# A nanobody against the strand edge of an archaeal Lrp/AsnC regulator

An isoleucine near the target's C-terminus stood out at this site, with the starting nanobody pairing to its backbone and gathering aromatic rings around its side chain. The target was an Lrp/AsnC family transcriptional regulator from a Candidatus Bathyarchaeota archaeon, possibly a single domain of it. Nothing was assayed: all structures and effects on binding were computed.

Target: MVIIYVLVVTEVGKENEIAKELSKIKGVTEAKTVYGEFDVVARIEAENLKEVDEIITTVRKVSGIIRTVTLISA

Starting nanobody: QVQLVESGGGSVQAGGSLRLSCAASGSLSSDDDFGWFRQAPGKEREGVAALTNDGRDEYYANSVKGRFTVSLDNAKNTVYLQMNSLKPEDTALYYCAAGRNAFRLFKGLAKDAYWGQGTQVTVSA

Folding the sequences together gives this model.
């Protein structure tokens, strides 16, 4: 099992909508709005790296996301 | 055929900063993403940072979180790694790489990746 955090910058005013959309993606176990440099933090659980790749690709396709930062454990 | 040339390495004291550059020449695919790797003597090469070719998605090893920043200058076809708050354990040969998928590149799974020659970074206590 692999756990990954994705930090998301959204278009202004879309923070809650995007957090809700991300929470619906299979493998995204939690997505919530935050204060600071980033607008949403998503937690991803996957069985393997191929699944992580698929989930991240799906996250990137959500409309209104400007950029992301993904933190990966070594 | 893509050629990658790293520069900006050198010696610095702990707490210092360095900025690595990776100039890409040749015919880059619009789908090629970029990554930075490092290898210390006697250790396996590890992913440090990666960046999608549109500059939107960044990937970092937890060990460099908040200290290193990857960026892209599309006009110059150049990828940078800004390294701040350097520690002796950051001492390594740093490599630039290009390949189809930033995440797979970061994890060492991009089998058709292009690699630079490497630039040495040495951090003394």
């Amino acid at each position: 099992m692999v756990i990954i955090y994705v930090l998301v910058v959204t278009e202004v005013g879309k923070e809650n909508e995007i957090a809700k959309e991300l929470s619906k993606i299979k493998g995204v176990t939690e997505a919530k709005t935050v204060y600071g440099e980033f607008d949403v933090v998503a937690r991803i659980e996957a069985e393997n790296l191929k699944e992580v790749d698929e989930i991240i690709t799906t996250v990137r396709k959500v409309s209104g996301i400007i950029r992301t930062v993904t933190l990966i454990s070594a | 055929q893509v050629q990658l040339v790293e520069s900006g390495g050198g010696s610095v004291q702990a707490g210092g900063s360095l900025r690595l550059s990776c100039a890409a020449s040749g015919s880059l695919s619009s789908d090629d993403d970029f990554g930075w790797f490092r290898q210390a003597p006697g250790k396996e090469r590890e992913g440090v940072a990666a960046l999608t070719n549109d500059g939107r998605d960044e990937y970092y090893a937890n060990s460099v979180k908040g200290r290193f920043t990857v960026s892209l200058d599309n006009a110059k076809n150049t990828v940078y790694l800004q390294m701040n708050s350097l520690k002796p354990e950051d001492t390594a040969l740093y490599y630039c790489a290009a390949g189809r998928n930033a995440f797979r590149l970061f994890k060492g799974l991009a089998k058709d990746a292009y690699w630079g020659q490497g630039t040495q970074v040495t951090v003394s206590a």

Numbering runs sequentially along each chain, with no antibody scheme. That isoleucine, Ile72, ended a target strand whose Thr68, Thr70 and Ile72 made backbone hydrogen bonds with the binder's CDR2 and adjoining framework. CDR3 lay against a neighboring target helix bearing Leu49, Val52, Asp53 and Ile56. All mutations below were in the binder, each candidate being built on the current lead and compared with it.

## CDR2 and the target strand

The first candidate carried Arg56→Tyr. The arginine had rested against the target's Arg67 and made a backbone hydrogen bond to Thr68. With tyrosine swapped in, the nanobody ended up a weaker predicted binder. No reliable pose emerged, but a stiff ring may suit this spot less than a flexible, charged chain.

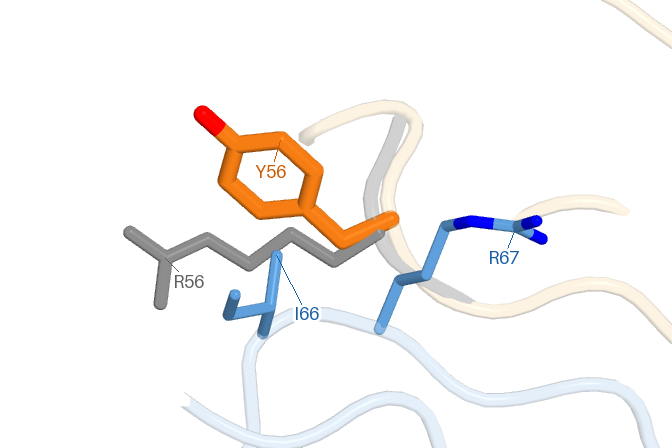
Arg56→Tyr beside target Ile66 and Arg67, with the old side chain gray, the new one orange and target residues blue. In every panel, a dashed line is a polar contact in that particular model; the text counts only contacts that most of the models share.

Next, Glu58→Asp came with Arg104→Ser in CDR3. Glu58 had paired with the backbone of target Thr68 and Thr70 and leaned on Val69, while Arg104 only grazed Asp53. Against the target, this variant was predicted to perform far worse than the current lead. It could not be placed with confidence, and either shortened side chain could have been responsible.

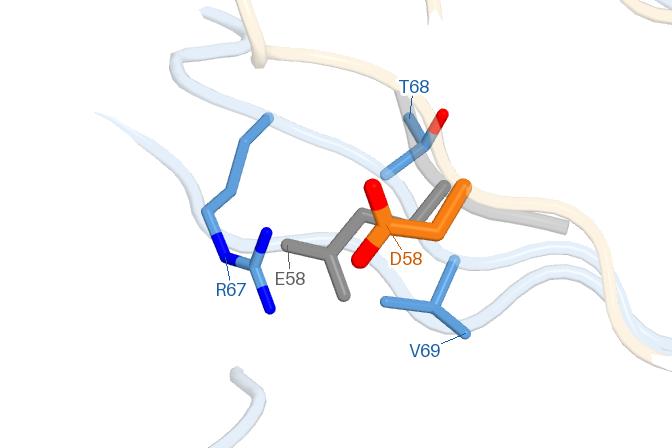
Glu58→Asp near target Arg67, Thr68 and Val69.

Tyr59→Gln replaced a ring that lay across the target's Thr70 and Ile72. The model estimated that it diminished binding sharply, and gave no dependable pose. A flexible amide probably could not cover that largely nonpolar patch as the ring had.

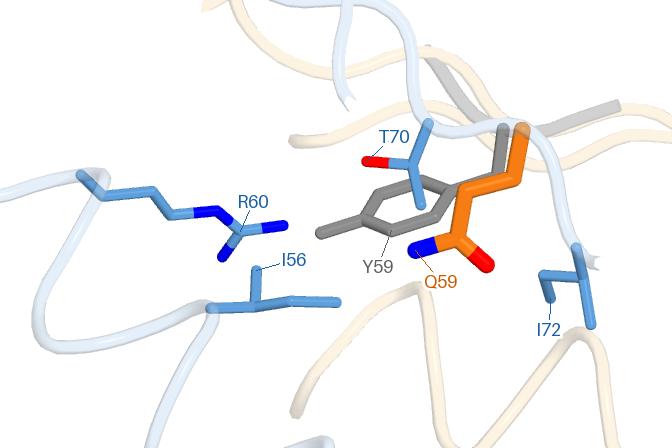
Tyr59→Gln among target Ile56, Arg60, Thr70 and Ile72.

Tyr59→Phe took the hydroxyl off the same ring over target Thr70 and Ile72. The swap made for a stronger predicted binder, which became the current lead. Phe59 kept both contacts and, in this structure, also reached the target's Ile56. Burying a hydroxyl costs energy unless it finds a partner, so the bare ring likely suited these surroundings better.

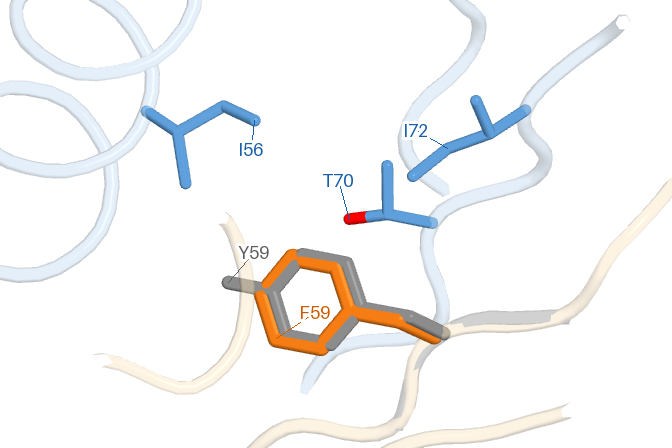
Tyr59→Phe with target Ile56, Thr70 and Ile72.

Arg56→Leu followed. In the current lead, the arginine hydrogen-bonded to the backbone of target Ile65 and Ile66, besides pairing with Thr68. The leucine variant performed worse in the prediction. Leu56 kept the pairing and lay against target Arg67, and the binder's Asp57 gained a hydrogen bond to the Thr68 backbone, but the bonds to Ile65 and Ile66 were gone. Arginine's long reach and hydrogen-bond donors, which neither leucine nor tyrosine matches, seemed to matter.

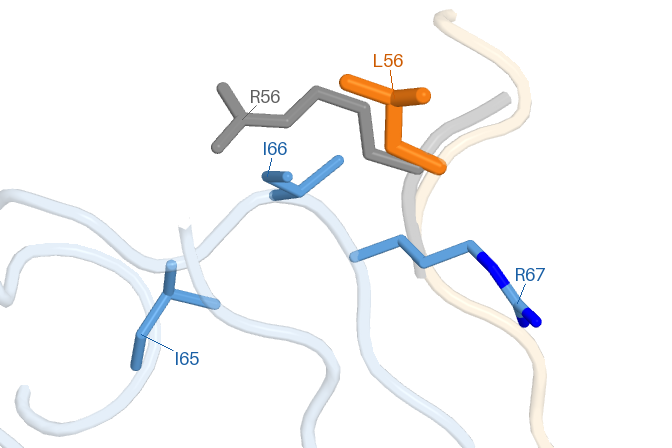
Arg56→Leu beside target Ile65, Ile66 and Arg67.

## The hydrophobic face between strand and helix

Phe59→Ile was combined with Leu109→Met. The phenylalanine had covered target Ile56, Thr70 and Ile72, and the leucine had touched Leu49. By the model's estimate, the pair weakened binding greatly, leaving no trustworthy pose. Both replacements were hydrophobic, so shape may have been the problem, though the effects could not be separated.

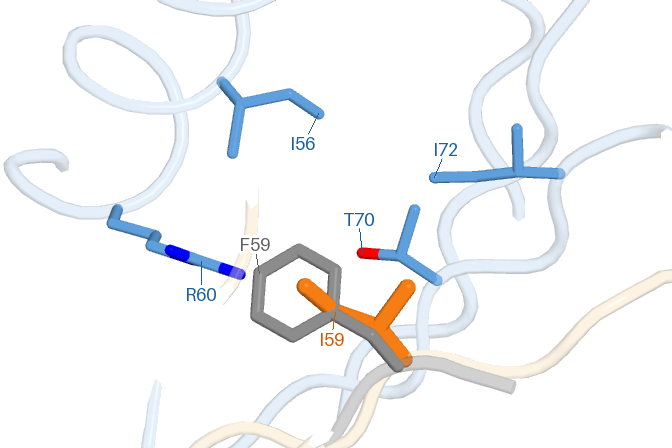
Phe59→Ile among target Ile56, Arg60, Thr70 and Ile72.

Asn101→Ser and Arg104→Lys altered two partners of the target's Asp53. The asparagine had hydrogen-bonded to it, and in the current lead the arginine lay against it in a salt bridge. Swapping in both gave a weaker predicted binder. Ser101 kept the hydrogen bond, but Lys104 hardly reached Asp53. Losing that close contact was a plausible cause, although serine may have contributed.

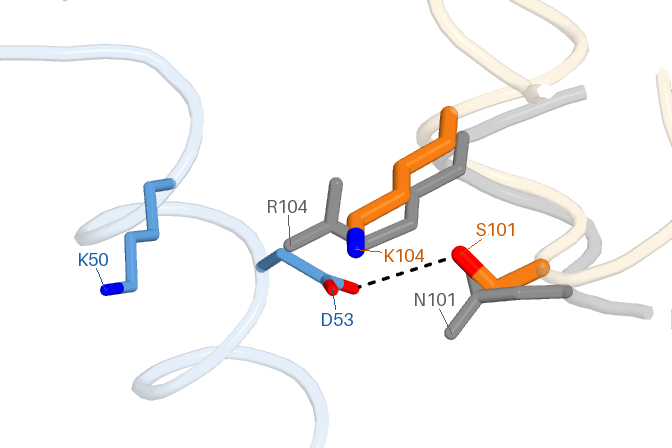
Arg104→Lys and Asn101→Ser near target Lys50 and Asp53.

Another candidate joined Arg56→His to Phe106→Arg. Arg56 had bonded to the backbone of target Ile65, Ile66 and Thr68, and Phe106 had rested on Ile72. The variant was predicted to fare far worse than the current lead, and its placement was uncertain. Histidine lacks arginine's reach, and a charged group makes a poor neighbor for isoleucine, so either could have hurt.

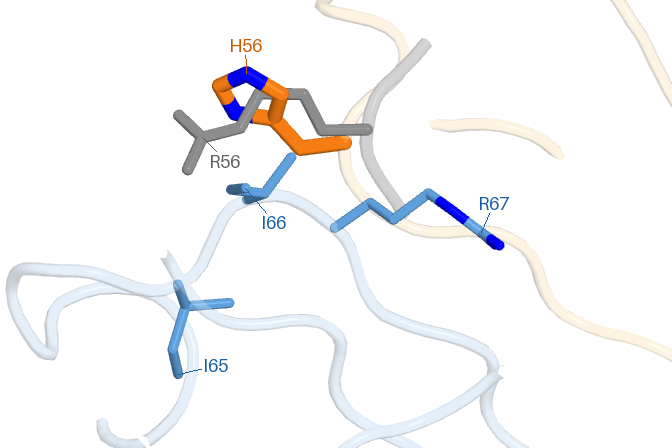
Arg56→His, laid onto the earlier design's pose, beside target Ile65, Ile66 and Arg67.

Phe59→Trp enlarged the ring lying on target Ile56, Thr70 and Ile72. The model estimated a steep loss of binding and found no convincing pose. The indole was probably too bulky. Taken with glutamine, isoleucine and tyrosine, this suggested a space fitted to a flat, nonpolar, six-membered ring.

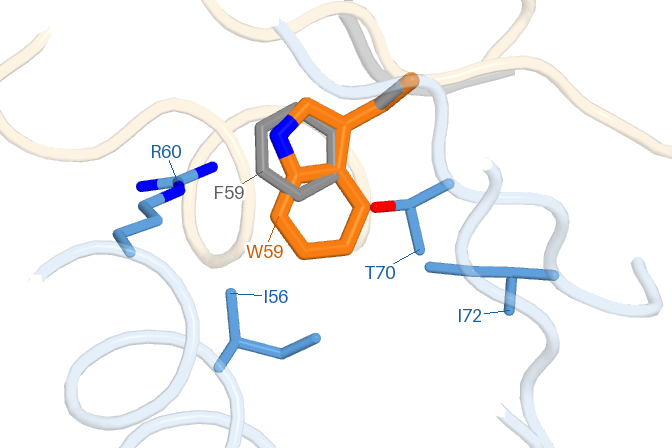
Phe59→Trp among target Ile56, Arg60, Thr70 and Ile72.

Phe106→His and Leu109→Ile changed the residues touching target Ile72 and Leu49, respectively. With both swapped in, predicted binding was far weaker, and the complex had no reliable arrangement. A polar imidazole may cover Ile72 poorly, but the altered branching at binder position 109 could not be excluded.

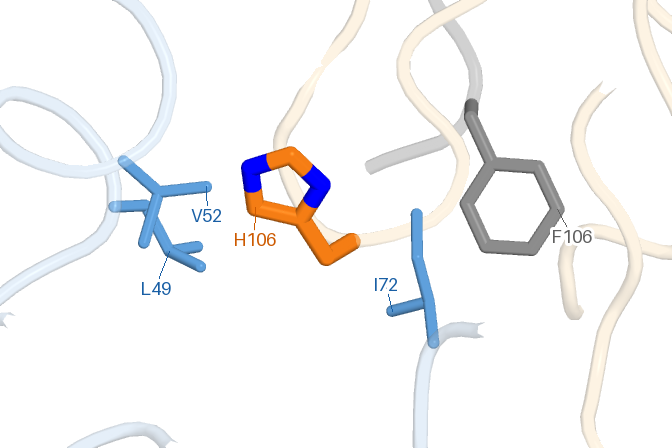
Phe106→His, laid onto the earlier design's pose, near target Leu49, Val52 and Ile72.

## CDR3 and the target helix

Arg104→Phe and Lys107→Phe exchanged two positive charges for rings. The arginine had formed a salt bridge with target Asp53, and the lysine had lain along Leu49. This variant was predicted to outperform the current lead and took its place. Phe104 spread over target Leu49, Lys50 and Asp53, and Phe107 spanned Leu49 and Ile72, while the binder's Leu109 drew back from Leu49. Together, the rings apparently buried enough nonpolar surface to outweigh the lost salt bridge.

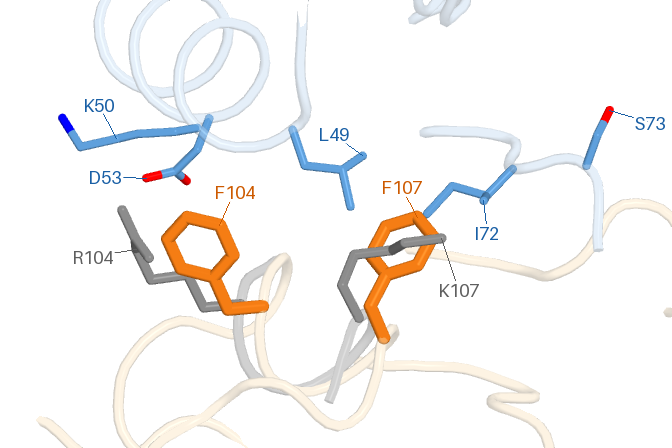
Arg104→Phe and Lys107→Phe with target Leu49, Lys50, Asp53, Ile72 and Ser73.

Farther along CDR3 came Lys111→Glu and Asp112→Gly, at positions with no persistent target contact. The model estimated that they boosted binding, and both were carried into the current lead. Neither new residue settled against the target, so the contacts did not explain the gain; an indirect effect on loop shape was one possibility.

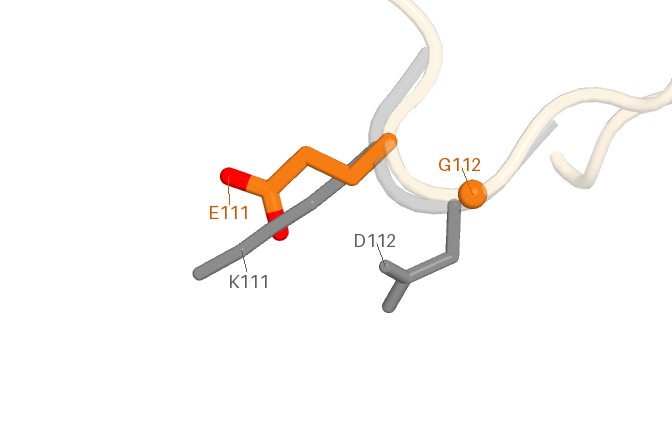
Lys111→Glu and Asp112→Gly, with no target residue close enough to be drawn.

Asn101→Lys was paired with Phe104→Asn. Asn101 had hydrogen-bonded to target Asp53, while Phe104 now lay on Lys50 and Asp53. The swaps left a weaker predicted binder. Lys101 formed a salt bridge with Asp53, but Asn104 had no lasting contact, and the binder's Phe103 lost touch with target Ile72. The new charge pair seemingly could not repay the lost packing.

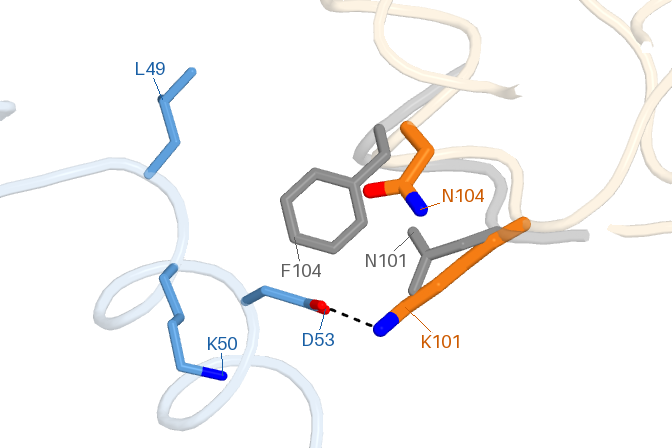
Phe104→Asn and Asn101→Lys near target Leu49, Lys50 and Asp53.

Asn101→Asp came with Phe107→Gln, altering the hydrogen-bond partner of target Asp53 and the ring across Leu49 and Ile72. In the prediction, this variant fell short of the current lead. Asp101 put a negative charge close to Asp53, and Gln107 kept Leu49 but lost Ile72. Repulsion and reduced hydrophobic cover were both likely costs.

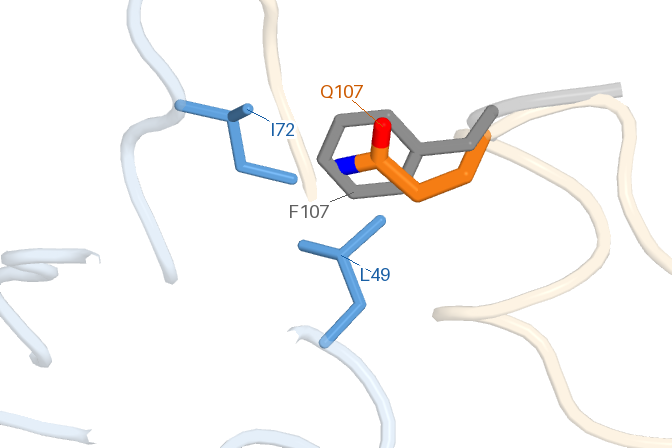
Phe107→Gln beside target Leu49 and Ile72.

Phe106→Tyr and Phe107→Leu changed neighboring rings that both rested on target Ile72, the second also on Leu49. The model estimated that binding fell a long way, and it offered no credible pose. An added hydroxyl and a smaller side chain look conservative, so this cluster may be sensitive to fit, though neither mutation was tested alone.

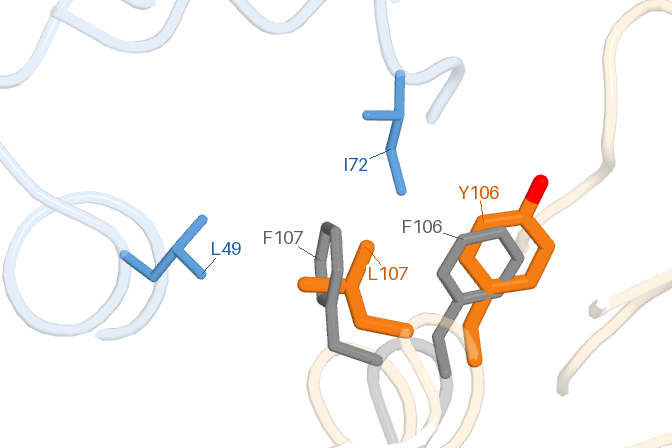
Phe107→Leu and Phe106→Tyr near target Leu49 and Ile72.

## Along the flanks of the site

Thr52→Val replaced a hydroxyl with a methyl at a CDR2 position that had no regular contact with the target. The swap yielded a weaker predicted binder. Val52 just brushed the target's Arg60, which did little to explain the loss; the hydroxyl may have helped support the loop.

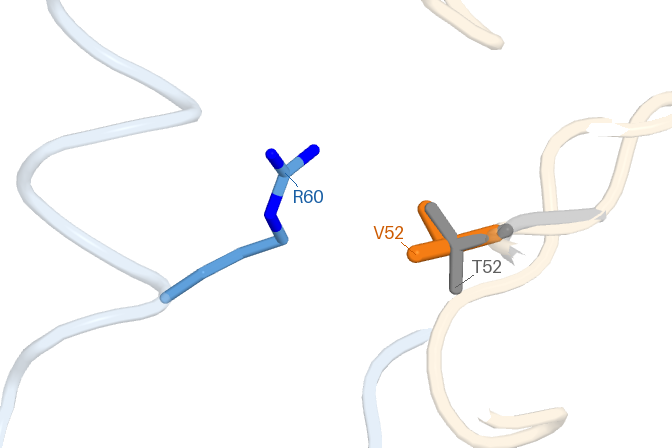
Thr52→Val near target Arg60.

Phe104→Leu and Leu109→Val trimmed a ring lying on target Lys50 and Asp53 and a leucine that only skimmed Leu49. The variant was predicted to do worse than the current lead. Leu104 held on to Asp53 but lost Lys50, and Val109 made no sustained contact. The smaller pair probably covered too little of the helix.

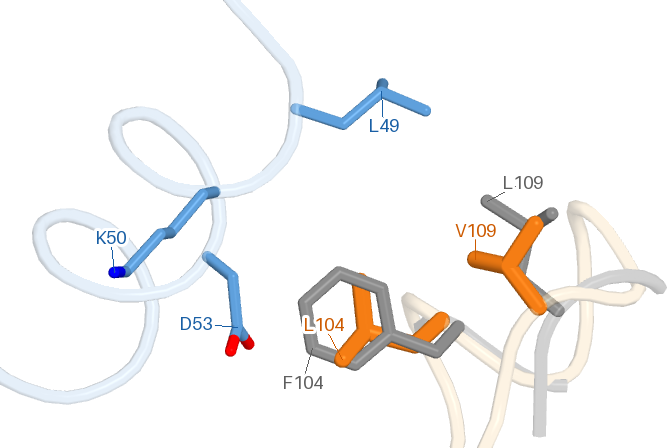
Phe104→Leu and Leu109→Val near target Leu49, Lys50 and Asp53.

Glu58→Trp replaced a residue that paired with target Thr68 and Thr70, leaned on Val69 and, in the current lead, formed a salt bridge with Arg67. The model estimated a severe drop in binding and could not position the nanobody reliably. Tryptophan removed the charge and may have crowded the paired strands. The earlier aspartate had kept the charge, hinting that length mattered too, although it came with another mutation.

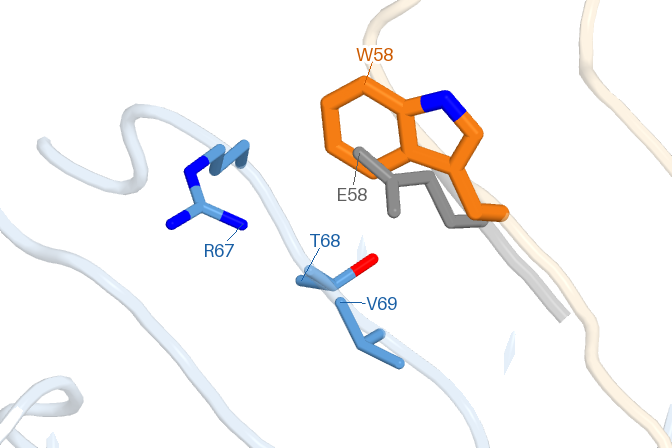
Glu58→Trp near target Arg67, Thr68 and Val69.

## What the target asked of a binder

The best design overall carried Tyr59→Phe, Arg104→Phe, Lys107→Phe, Lys111→Glu and Asp112→Gly. It was predicted to bind far better than the starting nanobody, with moderate confidence in the modelled interface.

Final nanobody: QVQLVESGGGSVQAGGSLRLSCAASGSLSSDDDFGWFRQAPGKEREGVAALTNDGRDEFYANSVKGRFTVSLDNAKNTVYLQMNSLKPEDTALYYCAAGRNAFFLFFGLAEGAYWGQGTQVTVSA

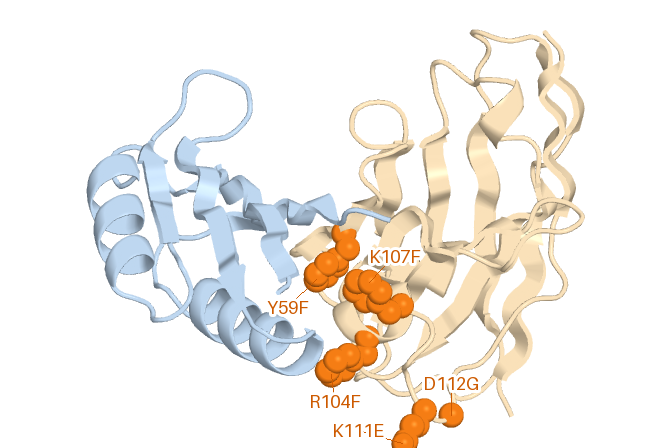
The final complex, with the target pale blue, the binder pale orange and side chains that differ from the start as orange spheres.

The predictions favored a binder that paired with the target strand at Thr68, Thr70 and Ile72, here through the backbone of Arg56, Glu58, Tyr60 and Asn62. Long polar side chains were preferred alongside: the binder's Arg56 reaching the target backbone at Ile65 and Ile66, and its Glu58 meeting Arg67. Binder Asp57, never mutated, supplied a salt bridge to target Arg60.

Over the hydrophobic face, the predictions favored phenylalanine. Binder positions 59, 103, 106 and 107 surrounded target Ile72, with the unvaried Phe103 also covering Leu49, Val52, Asp53 and Ile56. Phe104 lay on target Lys50 and Asp53, and a neutral hydrogen-bond donor at binder position 101 suited Asp53. Much of the CDR3 evidence came from paired mutations, so those individual preferences remained inferences.

The predictions argued against bulky rings at binder positions 56 and 58, a larger or nonaromatic residue at 59, valine at 52, and an acid facing target Asp53. They also disfavored designs that made the CDR3 rings smaller or more polar, even when a salt bridge came in exchange.